Designing a nanobody against ribosomal protein bL12

The target was a large ribosomal subunit protein bL12 C-terminal domain-containing protein from Streptomycetaceae.

Target sequence: MPEQFLLICDEIPQDIVLLDVGPRPLEVAKALRALVGVGLWRAKQIVTQMPPVRLAEGVGDDVTATWVGPLCDAGAVIELRTRWRYRPGQGPLPVG

Starting nanobody, numbered sequentially along the chain: QVQLVQSGGGLVQAGGSLRLSCAASVRISSLYNMGWYRQAPGKQRELVADIGLSGYTAYADSGKGRFTISRDNAKNTVYLQMNRLKPEDTAVYYCHAYAYSGRFERAWGQGTQVTVSS

Folding the sequences together gives this model.
């Protein structure tokens, strides 16, 4: 039997990048507060940064699914950037 | 449900070129990431290249300098241009995307065989 390779789907880490806050920055800040567990003041500081803003690094599909919906429903424009797990000439990368 | 339809594979001599296409059933401007993976027999499926909404691109070292990913929003299509092909590039190539349409999903194309003969 061929070996199961579901690890590709489960082990391809993503960076979640905010490209544009959209027309409802307070709603985006509220979503970030819930997702990150920070206070609303800090969430508002994040949404006022000049895009692109990396919101999460090296997260799996479960975390990505939890984040993308609420942020996009709040009006944010999100981009996912695949974080490569290994690079030639280096040991295991610090991102997971 | 997002569907990805691939075309453009086949048999080519080493040193040759192929262009793979992946057409989406939704506007590709609404996909958070699109990319290409490949899987050779007995090997793990590996990421070859991806492209984001902003035009951000990244490439595996194995194809860097030879492969170019691009998108054409008007045709709802993402391309992988593969130049200077080597026998080591022989694999089934899969188009891939992340989407949200009320639920987050990862979509895969049907796969296309690329065979590079020496």

All structures and binding outcomes here are computed predictions, with no experimental measurements behind them.

Candidate 1. The mutation A58W replaced a CDR2 alanine that rested against the target's Trp84. The predicted outcome was no real change in binding. The tryptophan reached target Thr82 and Arg85 as well and hydrogen-bonded to the Trp84 backbone. Losses elsewhere, including the backbone hydrogen bond between binder Tyr32 and target Leu80, probably offset these gains. The starting sequence remained the working design.

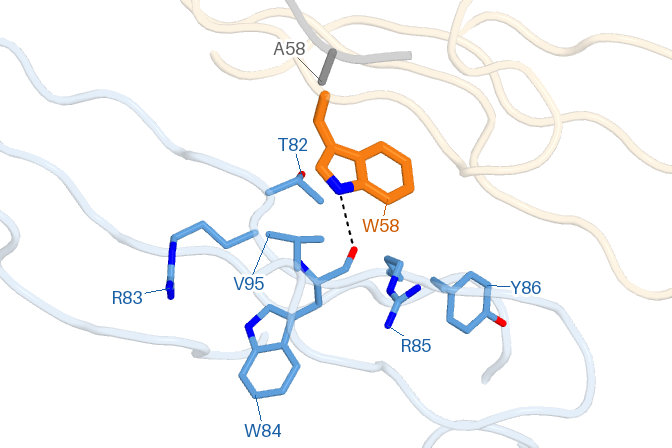
A58W is shown near target Thr82, Trp84 and Arg85, with the old side chain gray, the new one orange and target residues blue. Only one of the repeated predictions is pictured each time, with dashes for its possible hydrogen bonds; the description keeps to bonds found in a majority of the models.

Candidate 2. F104I changed a CDR3 phenylalanine that touched Thr64 and Ala65 on the target's helix, along with Leu80. Predicted affinity stayed level with the working design. Isoleucine gave up Leu80 but held both helix residues, while binder Arg106 gained hydrogen bonds to target Ile12 and Gln14. An aromatic ring therefore seemed dispensable here. The mutation was not kept.

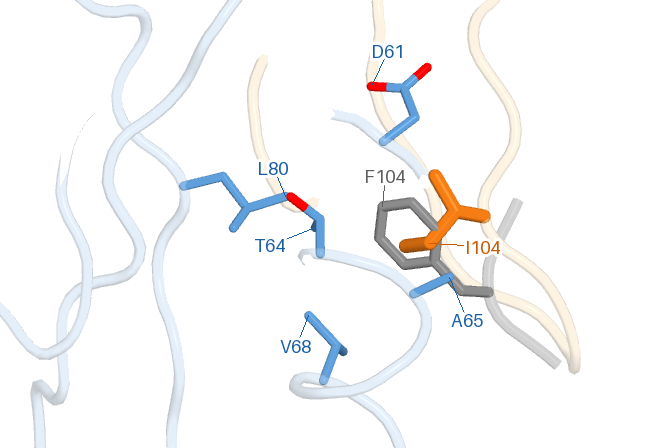
F104I is shown with target Thr64, Ala65 and Leu80.

Candidate 3. Y56K altered a CDR2 tyrosine that lay against the target's Arg81. The model indicated a greatly weakened interface, and the nanobody could not be placed reliably. An aromatic ring can stack against arginine, whereas lysine brings a like charge, so repulsion was a plausible cause. Tyr56 stayed.

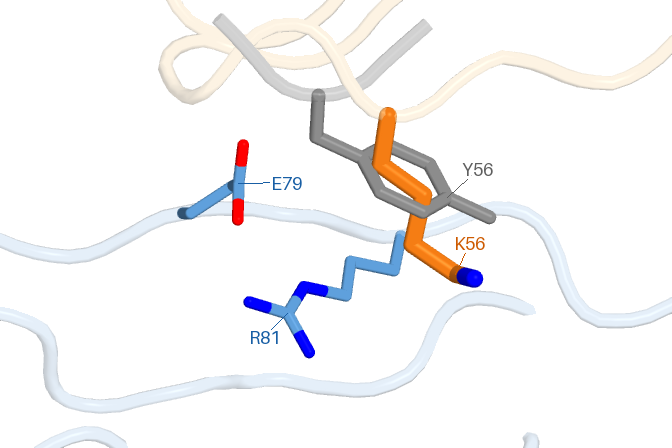
Y56K is shown with target Glu79 and Arg81.

Candidate 4. A58S and R106K were made together. Binder Ala58 touched target Trp84, and Arg106 in CDR3 formed a salt bridge with target Asp61 and a hydrogen bond to the Cys9 backbone. This binder was predicted to bind more strongly than the working design. Ser58 added a hydrogen bond to Trp84, while Lys106 gave up the Cys9 bond but kept the salt bridge and settled against Asp61. Either change could have helped, and neither was tried alone. Both were carried into the new working design.

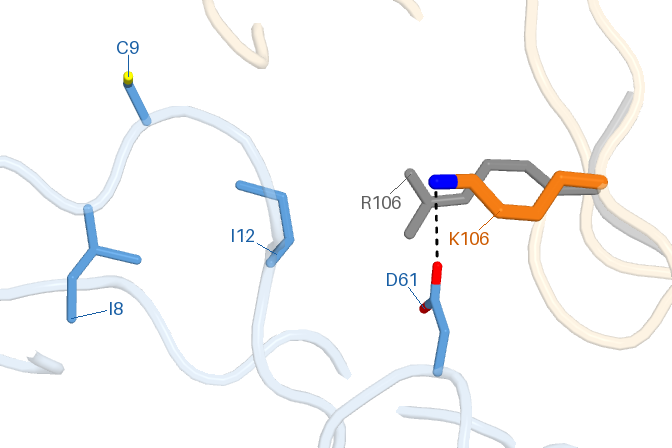
R106K is shown with target Cys9, Ile12 and Asp61.

Candidate 5. N33S shortened a CDR1 asparagine that touched the target's Leu80 and hydrogen-bonded to its backbone. The prediction was a regression from the working design. Serine still touched Leu80 but lost the hydrogen bond, probably because its hydroxyl could not reach as far as the amide. Asn33 was retained.

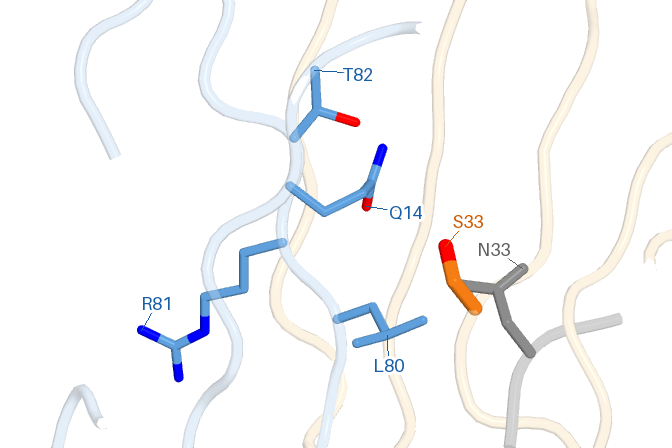
N33S is shown with target Gln14, Leu80 and Thr82.

Candidate 6. D50G was paired with Y100M. Asp50 in CDR2 hydrogen-bonded to target Thr82, while Tyr100 in CDR3 covered the target's helix at Val68, Gly69, Cys72 and Asp73 and hydrogen-bonded to the last of these. This variant was expected to bind far less tightly, and no trustworthy binding arrangement emerged. Removing a carboxylate and an aromatic ring may have loosened separate parts of the interface, but their shares of the loss could not be told apart. Both mutations were dropped.

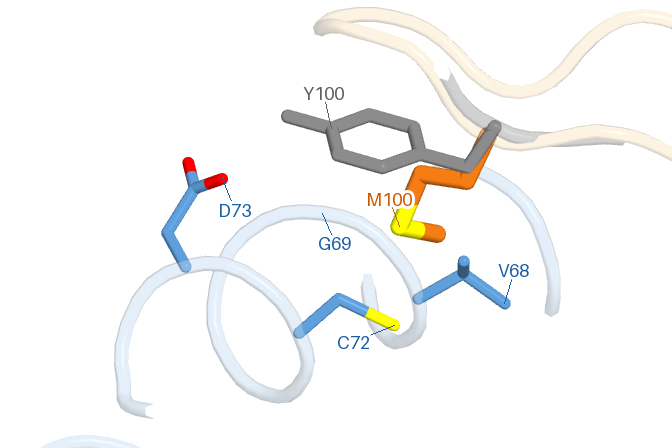
Y100M is shown with target Val68, Gly69, Cys72 and Asp73, with the variant laid onto the earlier design's pose.

Candidate 7. F104Y added a hydroxyl to the binder's Phe104, which now sat against target Thr64, Ala65 and Val68. The computed outcome was essentially unchanged binding. Tyrosine preserved those contacts and hydrogen-bonded to target Asp61. A new hydrogen bond often does little more than replace one made with water, which may explain the lack of benefit. Phe104 stayed.

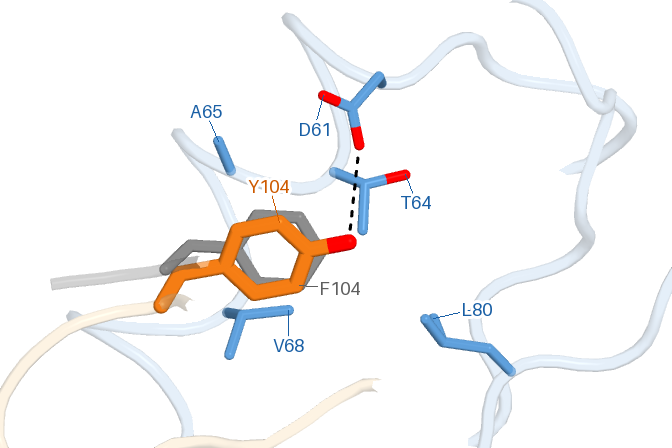
F104Y is shown with target Asp61, Thr64, Ala65 and Val68.

Candidate 8. D50N turned the binder carboxylate that hydrogen-bonded to target Thr82 into a neutral amide. Predicted affinity fell steeply. Yet asparagine kept that bond, and binder Asn33 gained hydrogen bonds to target Gln14 and Thr82, so the contacts did not explain the loss. The negative charge itself may have mattered. The working design kept Asp50.

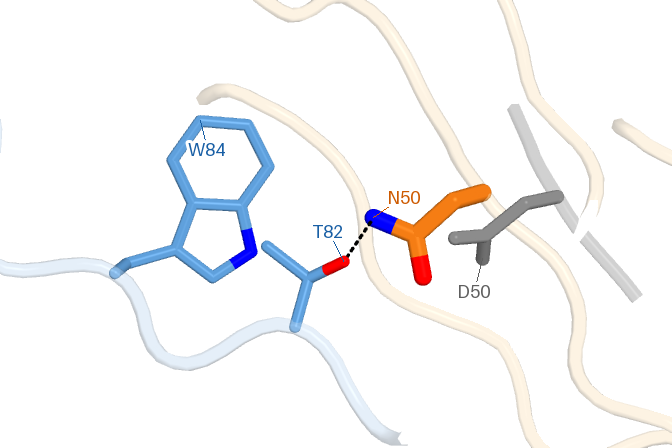
D50N is shown with target Thr82 and Trp84.

Candidate 9. S54T added a methyl group to a CDR2 serine that touched target Leu19 and hydrogen-bonded to Glu79 through both backbone and side chain. The model pointed to a much weaker interface. Threonine kept the hydrogen bonds but lay against Glu79 instead of Leu19. So modest a change hardly accounted for the drop, though branching close to the backbone may have fitted poorly. The mutation was discarded.

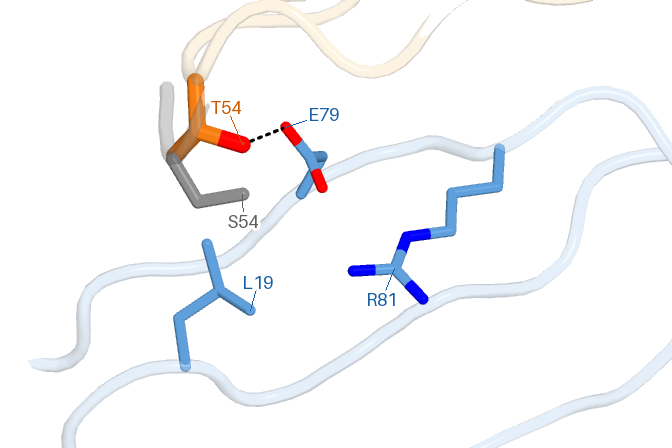
S54T is shown with target Leu19, Glu79 and Arg81.

Candidate 10. Y59R and Y98L were introduced together. Tyr59 in CDR2 only grazed target Trp84, whereas Tyr98 in CDR3 touched target Gln14 and Leu80 and hydrogen-bonded to Asp61. This binder was predicted to bind more weakly than the working design. Arg59 remained peripheral, and Leu98 held only Leu80. Losing the polar partners of position 98 was the likelier cause, although the pairing left this unproven. Neither mutation was kept.

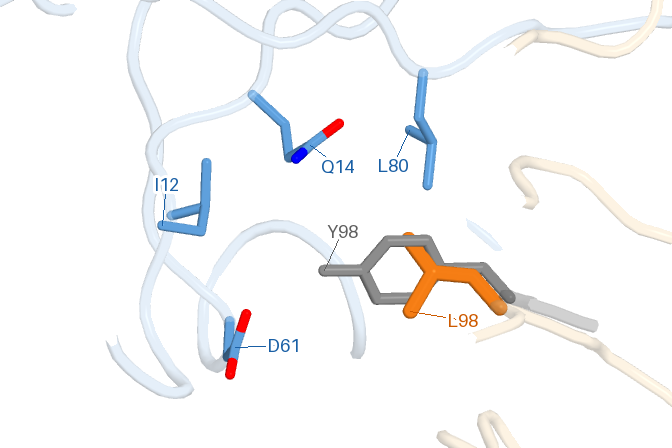
Y98L is shown with target Gln14, Asp61 and Leu80.

Candidate 11. S54N put an amide in place of the binder serine that touched target Leu19 and hydrogen-bonded to Glu79. The prediction was a large regression. Asparagine retained the Leu19 contact and the backbone hydrogen bond, but the side-chain bond to Glu79 disappeared and the nanobody shifted on the target. Losing that bond with nothing in return probably contributed. Ser54 stayed.

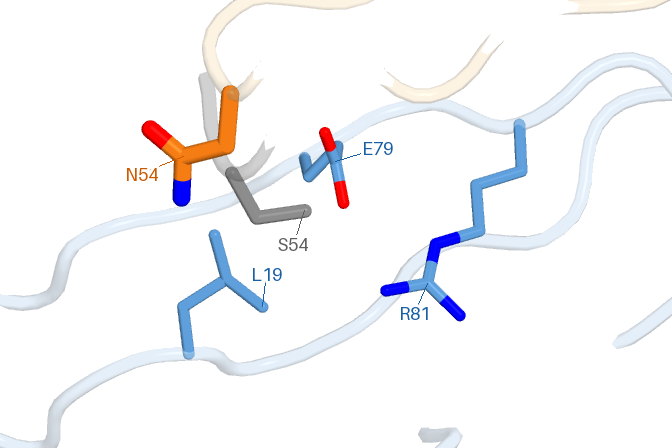
S54N is shown with target Leu19 and Glu79.

Candidate 12. S58V replaced the binder serine that touched and hydrogen-bonded to target Trp84. This variant was expected to bind about as tightly as the working design. Valine merely brushed Thr82 and Trp84, while binder Asn33 gained hydrogen bonds to target Gln14 and Thr82 and some contacts elsewhere were lost. The serine's hydrogen bond thus appeared replaceable, and position 58 tolerant. The mutation was not adopted.

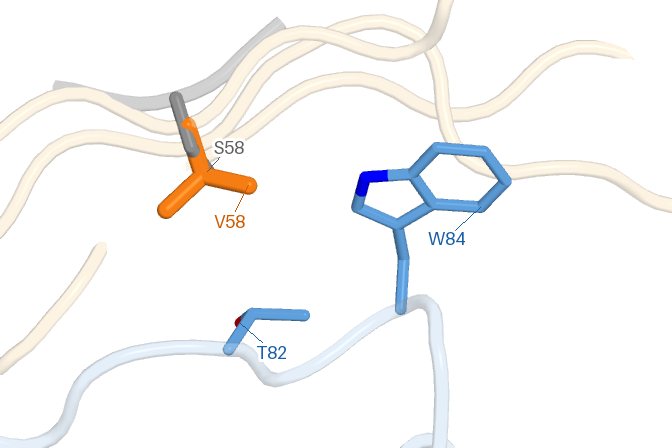
S58V is shown with target Thr82 and Trp84.

Candidate 13. Y98K changed the binder tyrosine that touched target Gln14 and Leu80 and hydrogen-bonded to Asp61. The predicted outcome was a gain in binding. Lysine formed a salt bridge with Asp61, hydrogen-bonded to Gln14 and still touched Leu80. It probably suited this mixed site by offering both a hydrocarbon stem and a charged tip, where leucine had offered only hydrocarbon. Lys98 entered the working design.

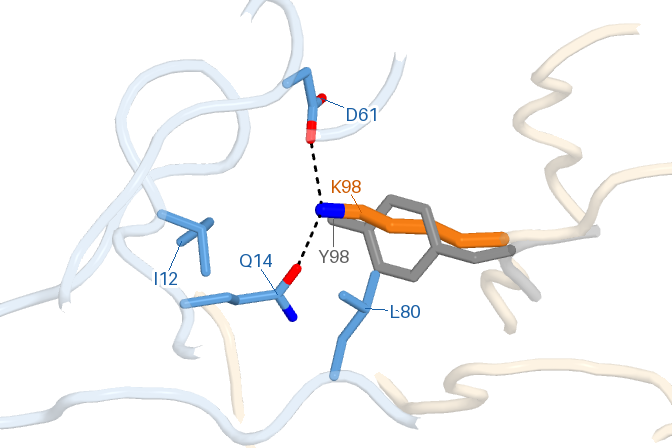
Y98K is shown with target Gln14, Asp61 and Leu80.

Candidate 14. F104M replaced the binder ring that now touched target Asp61, Thr64, Ala65 and Val68. Computed affinity fell relative to the working design. Methionine held only Ala65 and Val68, and binder Lys106 sat less closely against Asp61. Isoleucine and tyrosine had both kept Thr64, suggesting that a stiffer side chain covered this part of the helix better than a flexible one. Phe104 was retained.

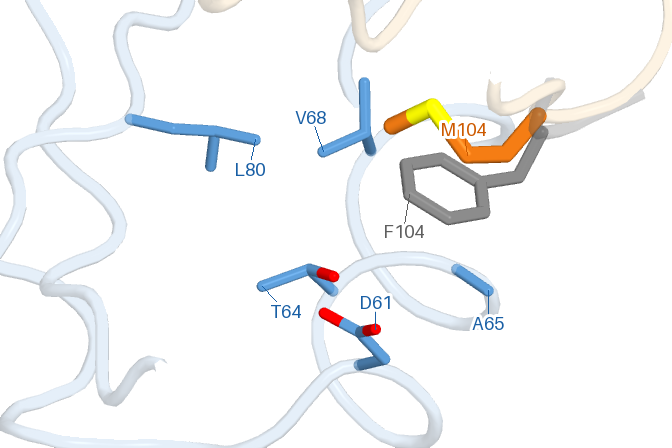
F104M is shown with target Asp61, Thr64, Ala65 and Val68.

Candidate 15. Y100W and F104S changed both CDR3 rings on the target's helix. Tyr100 spanned target Val68, Gly69, Cys72 and Asp73, and Phe104 spanned Asp61, Thr64, Ala65 and Val68. The modelled interface was greatly weakened. Trp100 kept Gly69 and Asp73, including the hydrogen bond to the latter, and Ser104 reached only Ala65. Binder Tyr32 and Asn33 also lost their hydrogen bonds to the target's Leu80 backbone. Reduced cover of the helix may have unsettled neighboring CDR1, though neither mutation could be singled out. Both were dropped.

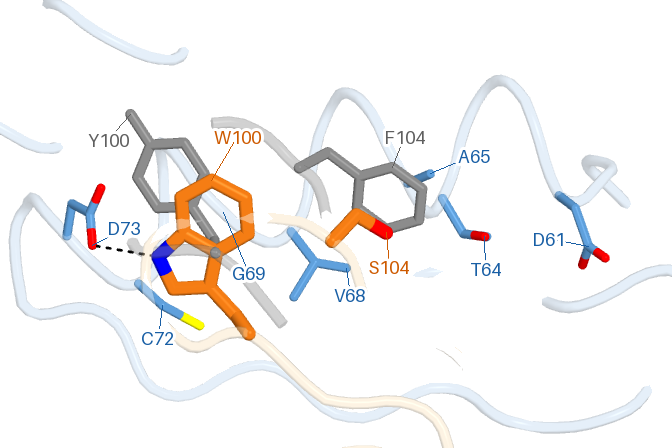
Y100W and F104S are shown with target Thr64, Ala65, Val68, Gly69, Cys72 and Asp73.

Candidate 16. Y32L changed a CDR1 tyrosine that touched target Val68, Cys72, Ile78 and Leu80 and made a backbone-to-backbone hydrogen bond with Leu80. This binder was predicted to bind more strongly than the working design. Leucine kept everything except Cys72, and binder Lys98 drew closer to target Gln14. A compact aliphatic side chain may have fitted the hydrophobic patch between helix and strand more comfortably, though the contacts alone did not establish this. Leu32 was carried forward.

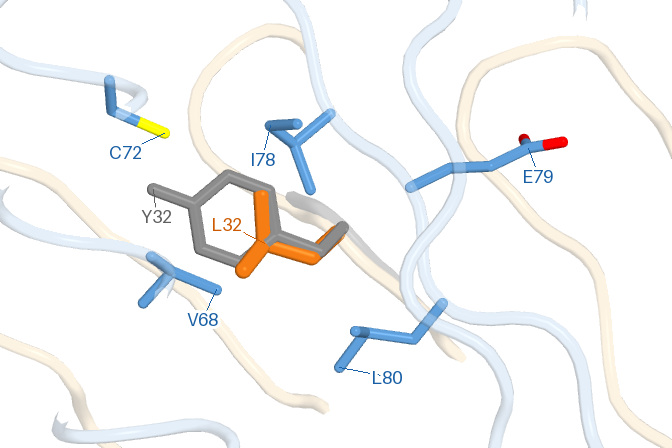
Y32L is shown with target Val68, Cys72, Ile78 and Leu80.

Candidate 17. L53H replaced a CDR2 leucine that touched target Leu19 and hydrogen-bonded through its backbone to Glu79. The prediction was no appreciable change from the working design. Histidine kept both interactions and reached target Val77, while binder Lys98 eased away from Gln14. Any benefit here probably came largely from the backbone bond, which either residue could supply. Leu53 stayed.

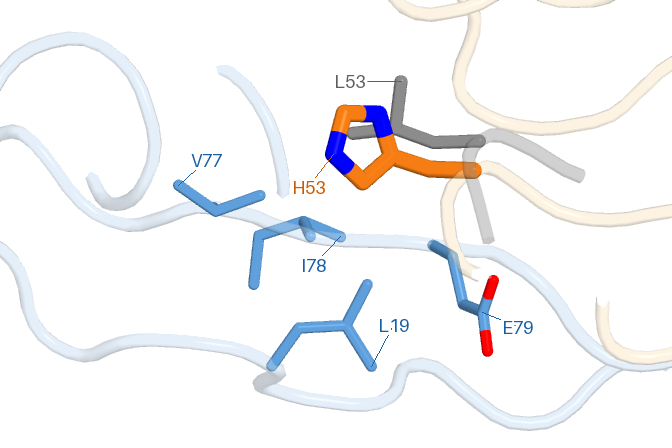
L53H is shown with target Leu19, Val77 and Glu79.

Candidate 18. S54R placed a long, charged side chain where the binder's serine touched target Leu19 and hydrogen-bonded to Glu79. This variant was expected to bind about as tightly as the working design. Like asparagine, arginine lost the side-chain bond to Glu79 while keeping the backbone bond and Leu19. However, it also formed a salt bridge with target Asp20, which plausibly made up the difference. The mutation was not kept.

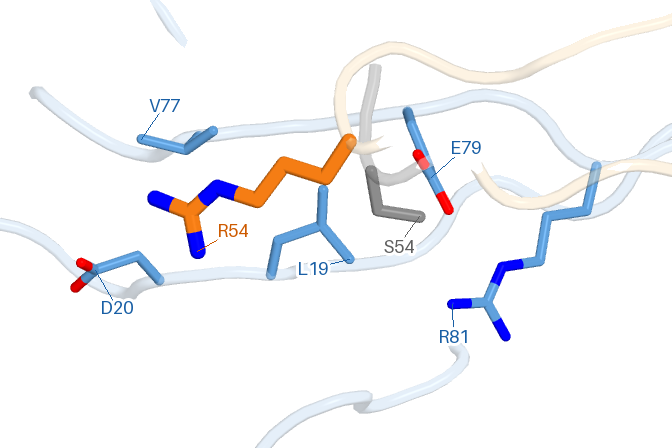
S54R is shown with target Leu19, Asp20 and Glu79.

The best design overall was candidate 16, carrying Y32L, A58S, Y98K and R106K. It was predicted to bind far better than the starting nanobody, and its interface was modelled with confidence.

Final sequence: QVQLVQSGGGLVQAGGSLRLSCAASVRISSLLNMGWYRQAPGKQRELVADIGLSGYTSYADSGKGRFTISRDNAKNTVYLQMNRLKPEDTAVYYCHAKAYSGRFEKAWGQGTQVTVSS

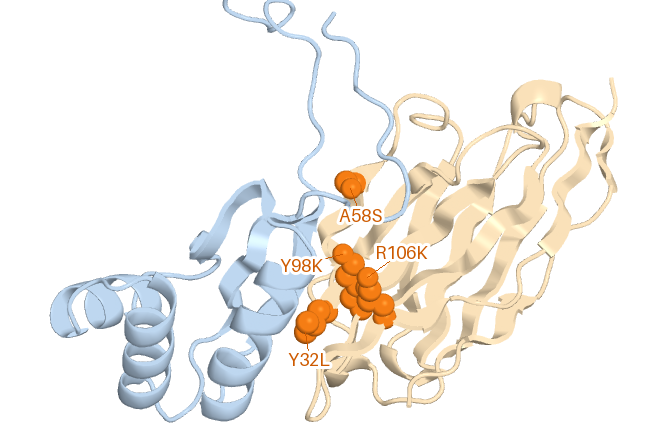
The whole final complex is shown with the target pale blue, the binder pale orange and the side chains that differ from the start as orange spheres.

The predictions favored a binder that gripped both the target's strand from Ile78 to Thr82 and the neighboring helix. Along the strand, they favored leucine at binder position 32 against Val68, Ile78 and Leu80, asparagine at 33 for the Leu80 backbone, aspartate at 50 for Thr82, and tyrosine at 56 against Arg81. Position 54 did best with serine bonded to Glu79 or arginine reaching Asp20.

On the helix, the preferred arrangement had lysines at binder positions 98 and 106 paired with target Asp61, although only Lys98 was tested alone. Position 104 suited phenylalanine, tyrosine or isoleucine against Thr64 and Ala65. Tyr100 covered the next turns, but was only ever changed alongside another residue. Framework residues, including binder Arg45 and Leu47, made backbone hydrogen bonds to the target's N-terminal loop and were not varied. Positions 53 and 58 tolerated the substitutions tried.

The predictions argued against serine at binder position 33, loss of the acid at 50, threonine or asparagine at 54, lysine at 56, methionine at 104, and reduced cover of the helix. Even chemically conservative mutations could be costly, and extra contacts did not by themselves improve predicted binding.